# Fitting a nanobody to CymR

How can a binder cover exposed hydrophobic side chains while also satisfying the charged groups and backbone atoms around them? This site on CymR, an HTH-type transcriptional regulator from Atribacterota, mixes all three across helices and loops. Burying nonpolar surface is generally favorable, but a polar group that loses its water needs a new partner.

Target sequence: MKGIVSLSEASLLALHSMVLLAQHDSGPLTIKQMAEKTASSEAHLSKVMQRLAKINLVDSIRGPNGGFYLKNPIELVTLLDIYQAIEGPLEEGSCFNKNGVCPFKNCIFGGLIDKMRHEFRQYLSSKTLKDLVEKSQSDR

Starting nanobody, 116 residues: QLQLVESGGGLVQAGGSLRLSCTASGSPLMMGWFRQGPGKEREFVAVIMFSSDKTYYVDSVKGRFTISRDNAKNTLYLQMNSLKSEDTAVYYCAARRPGSRVRFYWGKGTRVTVSS

Predicted starting complex, target first:
């Protein structure tokens, strides 16, 4: 899904990992524990966790009782924060043609691409990690 | 850098009201309130999302507390009505500053005591 919305396997893994950490009350989770729960490789998960740590969404503690933990209140972390940590900024107003020259006075898509991108960004910024945790706990 | 100053705490009888204020010395992206009761961990109370103006509340305060902001004064408010003894806590303002890294700042807190 290039040029409109990008939603990679890494983004889904990041969202799942953040939910696991939010649900876990008894200390940090190790990469091994998280990889088992997400059915993912430890190598892939480690790269995802490094990206999340880079923007200060998670941190780690070393040692036998170590692992990853959330750095921020789950009510104040948006889905947009998590998405952009993996996919980069979700730009508004972009055209498919990134060289800045469009041969048409009016967009041939009638503004659809911008509307879709805007709606996606609005959704992600309006939802928090707490909302995501509540949905996963509702068992549907 | 980003400094938060709470005010408005005090002693109030059950059923009464208080209005907390939090003034930020910068341009925060979002603000909220947390509280820590005696012998308890700090818990979420309310937040306002500046990008959408959506508000979120912990269930125990819904219908009684209202979070709002005044952009002209860079001030966050928490109107607390129908106070209960369970609302007794130190109330902390929290804010998120601009930047690529997610980072939150905490005020020093203002004490609210609800007597029955």
């Amino acid at each position: 899904m290039k040029g409109i919305v990008s939603l990679s396997e890494a983004s889904l893994l990041a969202l799942h990992s953040m939910v696991l950490l939010a649900q876990h009350d008894s200390g940090p989770l190790t990469i091994k524990q998280m990889a088992e729960k997400t059915a993912s490789s430890e190598a892939h998960l480690s790269k995802v966790m490094q990206r999340l740590a880079k923007i200060n969404l998670v941190d780690s503690i070393r040692g036998p009782n170590g692992g990853f933990y959330l750095k921020n209140p789950i009510e104040l972390v948006t889905l947009l924060d998590i998405y952009q940590a993996i996919e980069g900024p979700l730009e508004e107003g972009s055209c498919f043609n990134k060289n800045g020259v469009c041969p048409f006075k009016n967009c041939i898509f009638g503004g659809l691409i911008d509307k879709m991108r805007h709606e996606f960004r609005q959704y992600l910024s309006s939802k928090t990690l707490k909302d995501l945790v509540e949905k996963s706990q509702s068992d549907r | 850098q980003l400094q938060l100053v709470e005010s408005g705490g005090g002693l109030v009888q059950a059923g009464g009201s208080l209005r907390l204020s939090c003034t930020a010395s910068g341009s925060p992206l979002m603000m909220g309130w947390f509280r820590q009761g005696p012998g308890k961990e700090r818990e979420f109370v309310a937040v306002i999302m500046f990008s959408s103006d959506k508000t979120y509340y912990v269930d125990s305060v819904k219908g009684r507390f209202t979070i709002s902001r005044d952009n002209a004064k860079n001030t966050l408010y928490l109107q607390m009505n129908s106070l209960k003894s369970e609302d007794t806590a130190v109330y902390y303002c929290a804010a998120r500053r601009p930047g690529s890294r997610v980072r939150f700042y905490w005020g020093k807190g203002t004490r609210v005591t609800v007597s029955s």

Every structure here, like every gain, loss or tie, is a computational estimate rather than a measurement. Each design makes replacements in the current lead, initially the starting nanobody, and is compared with it.

## Design 1

Q: How do G99D and S100G change affinity for the target?

A: They probably leave it about unchanged. Binder position 99 makes no lasting contact as either residue, and position 100 merely trades a graze of target I55 for one of Q84. The starting nanobody remains the current lead.

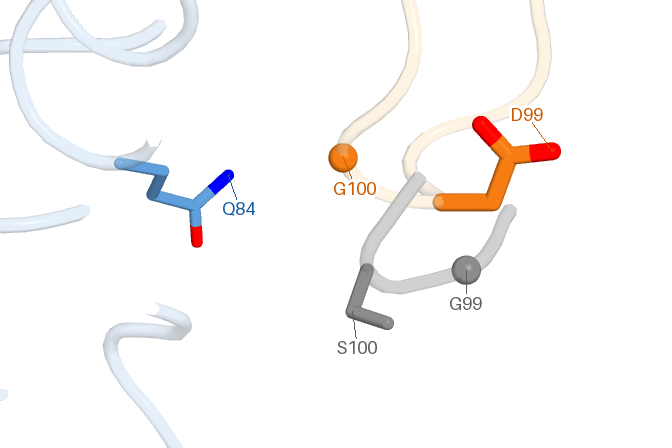
S100G and G99D near target Q84, with the old binder laid onto the new pose, old side chains gray, new ones orange and target residues blue. These views use one predicted model apiece and draw its polar contacts as dashes; the discussion ignores those that don't recur across predictions.

## Design 2

Q: Can the M30V, M49Q variant out-bind the current lead?

A: No, it is predicted to fall short. Binder M30 rests against target L76, and M49 against target T128. Shortening one and making the other polar may weaken both contacts, but the variant cannot be placed reliably enough to tell.

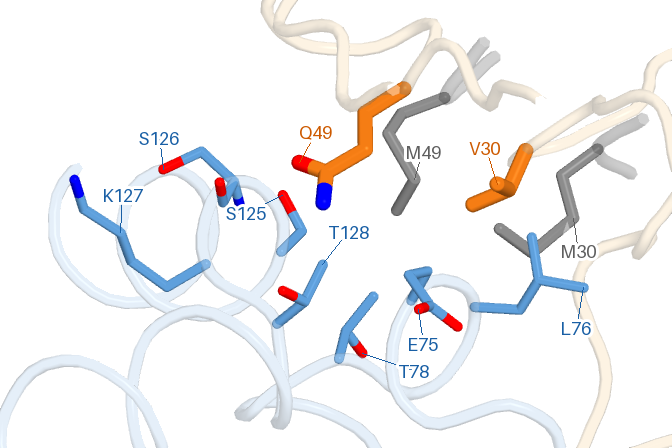
M49Q and M30V with target E75, L76, T78 and S125 through T128.

## Design 3

Q: Is binding diminished in the M49L, S100G variant?

A: No; predicted binding is enhanced. Binder L49 keeps methionine's contact with target T128 and adds S126, while G100 gives up a faint touch on target I55. Nearby, binder S51 gains a hydrogen bond to the target's S125 backbone, and S52 meets target S126. Leucine may seat this region more snugly, although neither replacement is tested alone. Both are carried forward.

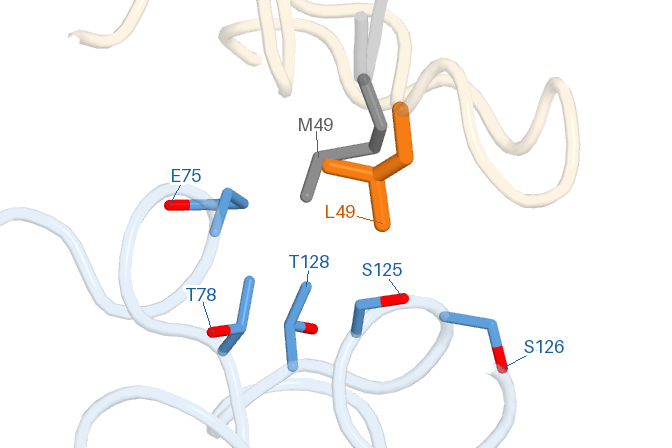
M49L with target E75, T78, S125, S126 and T128.

## Design 4

Q: Would L49Y and Y56H make the binder better?

A: Probably not; it looks worse. Binder Y49 hydrogen-bonds to the target's E75 backbone but loses S126, and binder S51 loses its backbone partner. Binder Y56 lies against target E75, T128, K130 and D131, hydrogen-bonding to T128 and D131, whereas H56 only skims the last three. Histidine may be too short to stand in for tyrosine.

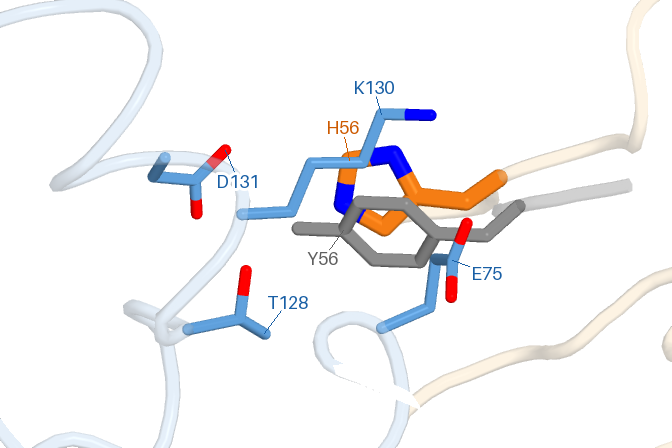
Y56H with target E75, T128, K130 and D131.

## Design 5

Q: How do Y56R and R101Q change affinity?

A: They probably leave it much the same. Binder R56 exchanges tyrosine's hydrogen bonds for salt bridges with target D131 and E134. Binder Q101 stays against target I55 and adds a hydrogen bond to the target's K54 backbone, while binder S52 loses its close contact with target S126. Gains and losses may cancel, and neither replacement is kept.

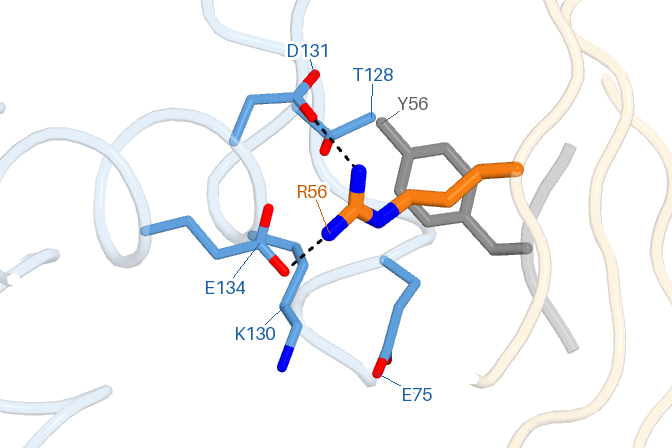
Y56R with target E75, T128, K130, D131 and E134.

## Design 6

Q: Can the R96N, V102Y variant out-bind the current lead?

A: No, it is predicted to fall far short. Binder R96 forms a salt bridge with target D81, which neutral asparagine cannot reproduce. Binder V102 nestles against target L57 and D81, where tyrosine may be too bulky. Both explanations are tentative, since the variant has no trustworthy modelled position.

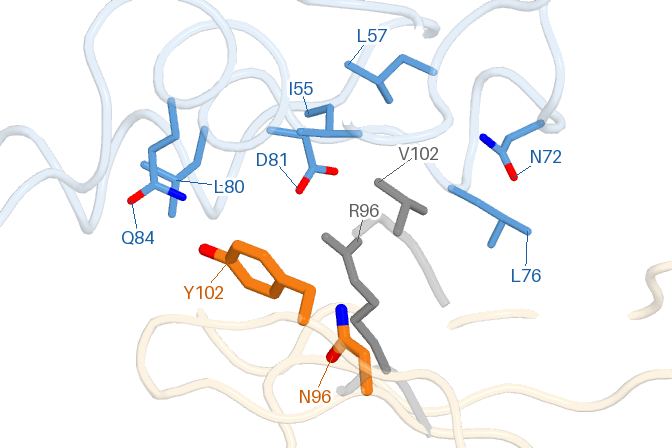
V102Y and R96N, laid onto the earlier design's pose, near target I55, L57, L76 and D81.

## Design 7

Q: Is binding diminished in the L49R, V102L variant?

A: Yes, predicted binding is greatly diminished. Arginine brings length and charge to where binder L49 meets target S126 and T128, and leucine reshapes the side chain facing target L57 and D81. Either could disturb the fit, but the modelled complex is too uncertain to show how.

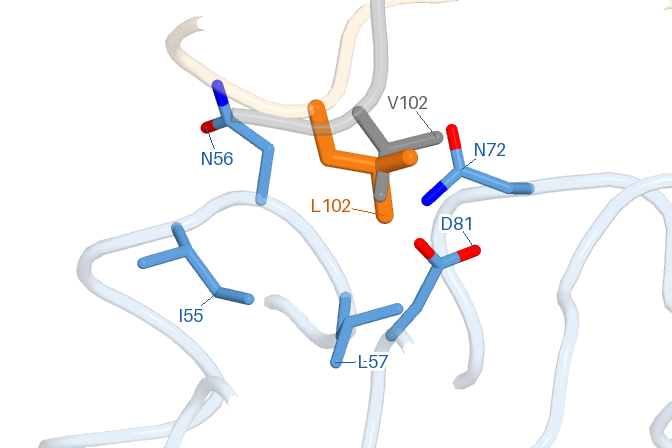
V102L with target I55, N56, L57, N72 and D81.

## Design 8

Q: Would R96K and V102I make the binder better?

A: Probably, yes, and by a large margin. Binder K96 preserves the salt bridge with target D81 and adds a hydrogen bond to the target's L76 backbone. Binder I102 gives up valine's backbone hydrogen bonds with target I55 and N56, but reaches target N72 and V77 as well as L57 and D81. Binder R101 also gains a bond to the target's K54 backbone.

The pair seems to refine shape while preserving charge and hydrophobicity. The two share the credit and enter the current lead.

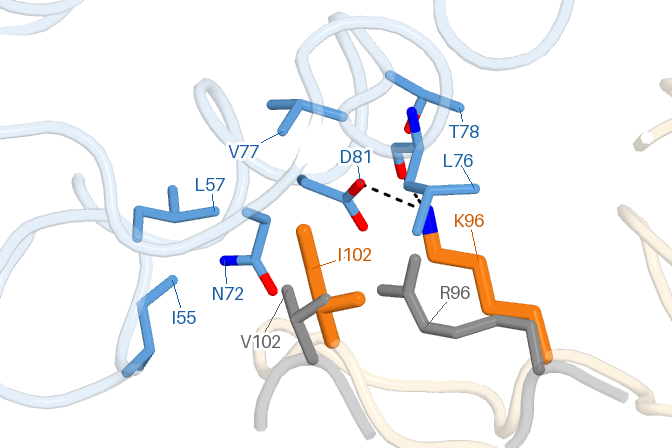
V102I and R96K with target L57, N72, L76, V77 and D81.

## Design 9

Q: How do G100N and F104K change affinity?

A: They probably lower it sharply. Binder N100 reaches target P89, where glycine makes only glancing contacts nearby. Binder K104 hydrogen-bonds to target N72 but abandons phenylalanine's contact with L76, and binder I102 loses target N72 and V77. A new polar bond may be poor compensation for uncovering hydrophobic surface.

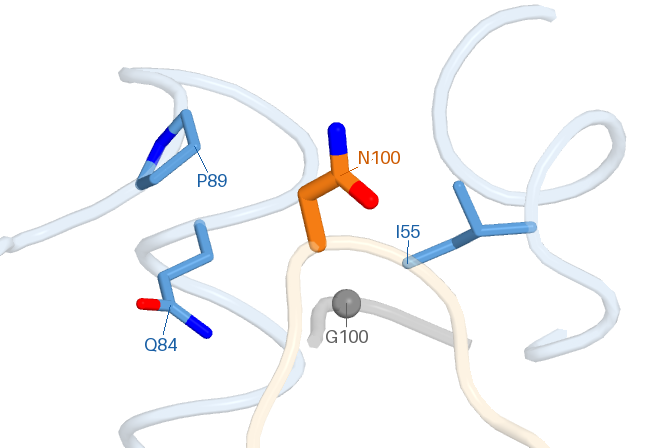
G100N with target I55, Q84 and P89.

## Design 10

Q: Can the Y56K, G99S, I102L variant out-bind the current lead?

A: No, its predicted binding falls far short. Binder K56 forms a salt bridge with target D131 but covers less of the site than tyrosine, and S99 finds no stable partner. Binder L102 restores backbone bonds with target I55 and N56 while losing N72 and V77. Side-chain fit may matter more here than those backbone bonds, though the three effects cannot be separated.

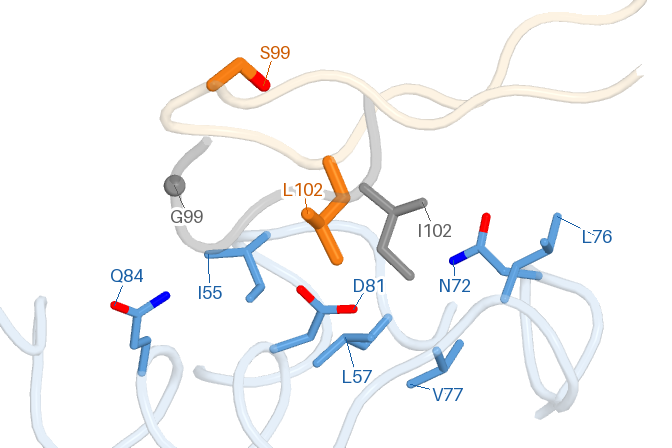
I102L and G99S with target I55, L57, N72, V77, D81 and Q84.

## Design 11

Q: Is binding diminished in the S51T, K96Y variant?

A: Yes, the computed loss is large. Tyrosine cannot supply the charge that pairs binder K96 with target D81, and threonine adds a methyl group where binder S51 hydrogen-bonds to target S125. The missing salt bridge is a plausible cause, but there is no dependable pose to check.

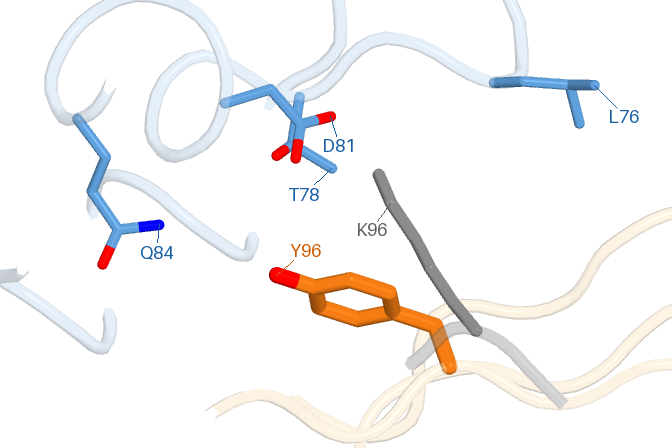
K96Y, laid onto the earlier design's pose, with target L76, T78, D81 and Q84.

## Design 12

Q: Would Y56L and I102V make the binder better?

A: Probably not; it looks far worse. Of tyrosine's partners, binder L56 retains only target T128, and its side chain cannot hydrogen-bond. Binder V102 recovers its backbone bonds but lets go of target N72 and V77. As in design 10, positions 56 and 102 change together, so either or both may be responsible.

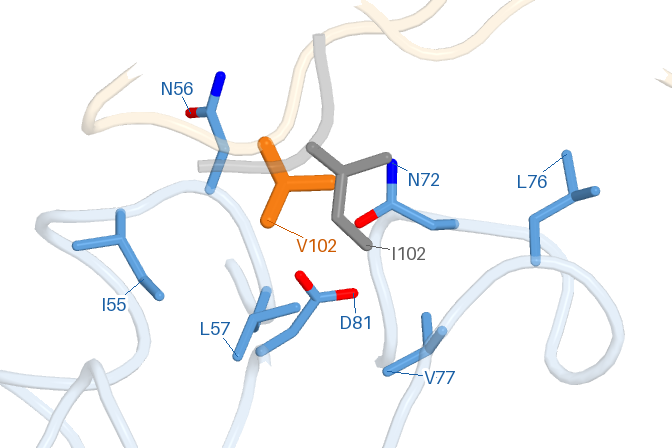
I102V with target I55, N56, L57, N72, V77 and D81.

## Design 13

Q: How do S51N, R101I and I102T change affinity?

A: They probably lower it greatly. Binder N51 still bonds to target S125 and adds Q122 and S126 as partners. Binder I101 stays on target I55 but lacks arginine's bond to target K54. Binder T102 holds none of isoleucine's contacts, and L49 loses target T128. Threonine branches like isoleucine, so its disengagement suggests that position 102 needs nonpolar surface as well as shape.

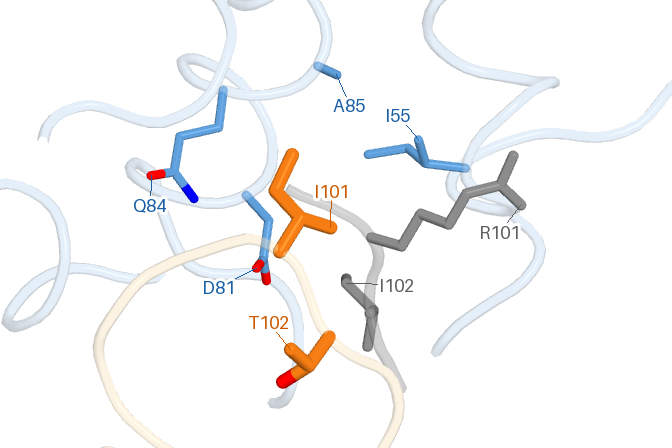
I102T and R101I near target I55, D81, Q84 and A85, with the old binder laid onto the new pose.

## Design 14

Q: Can the S51A, S52N, G99D variant out-bind the current lead?

A: Yes, it is predicted to. Binder A51 gives up serine's hydrogen bonds and sits against target S125 and S126. Binder N52 turns a light touch on target S126 into close contact and a backbone hydrogen bond, while D99 only brushes target Q84 and P89.

Farther away, binder L29 settles onto target T78, L80 and S125, although R101 loses target K54 and I55, and I102 loses target N72. A small reseating of the binder may explain the gain. All three replacements are kept.

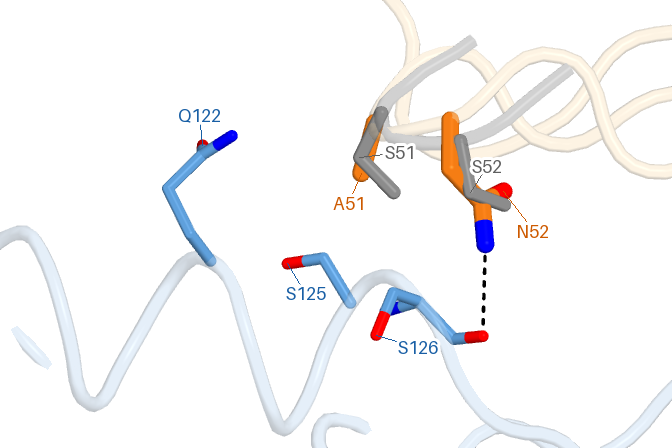
S51A and S52N with target Q122, S125 and S126.

## Design 15

Q: Is binding diminished in the M30H, G100S variant?

A: Yes, it is expected to be far weaker. Binder H30 keeps methionine's contact with target L76 and adds a bond to its backbone, while S100, like glycine, just grazes the target. However, binder L29 loses target T78, L80 and S125. The rigid histidine ring may dislodge its neighbor, or serine may restrict its own loop.

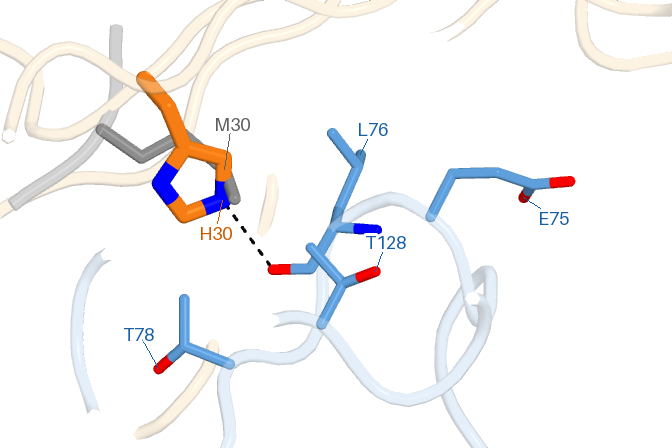
M30H with target E75, L76, T78 and T128.

## What the predictions favor

The best overall is design 14, which carries M49L, S51A, S52N, R96K, G99D, S100G and V102I. It is predicted to bind far better than the starting nanobody, with a confidently modelled interface.

Final sequence: QLQLVESGGGLVQAGGSLRLSCTASGSPLMMGWFRQGPGKEREFVAVILFANDKTYYVDSVKGRFTISRDNAKNTLYLQMNSLKSEDTAVYYCAAKRPDGRIRFYWGKGTRVTVSS

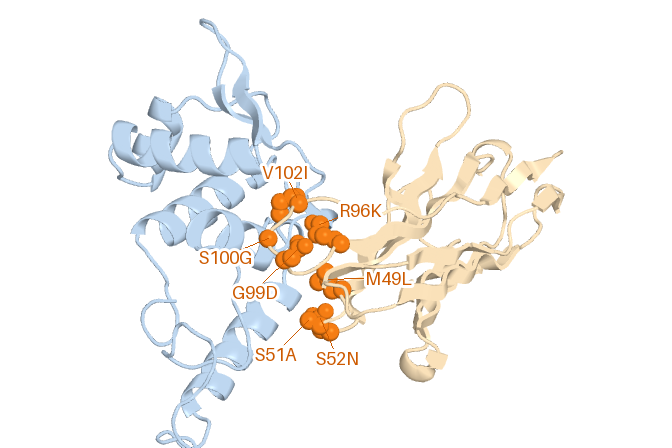
The whole final complex, with the target pale blue, the binder pale orange and side chains that differ from the start as orange spheres.

The predictions favor a hydrophobic cover over target L76, supplied by binder M30, F34, F44, V47 and F104, with L29 reaching target T78 and L80. Beside it, target D81 suits a positive charge at binder position 96, and target L57 a nonpolar branched residue at 102. Lysine with isoleucine is the best pairing tried.

Along target S125 through T128, the favored binder combination is L49, a small A51 and a hydrogen-bonding N52. Binder Y56 offers both a broad ring and hydrogen bonds to target T128 and D131, while binder K54 pairs with the charge of D131. Arginine at 56 may be tolerated, judging by one paired design. Binder positions 99 and 100 make little direct contact.

The predictions disfavor designs that remove the charge at binder position 96, put polar residues at 30, 49 or 104, use histidine, lysine or leucine at 56, or place leucine, tyrosine or threonine at 102. Because these replacements always come with others, each warning is an inference. Together they suggest that an added hydrogen bond seldom repays the loss of close nonpolar contact at this site.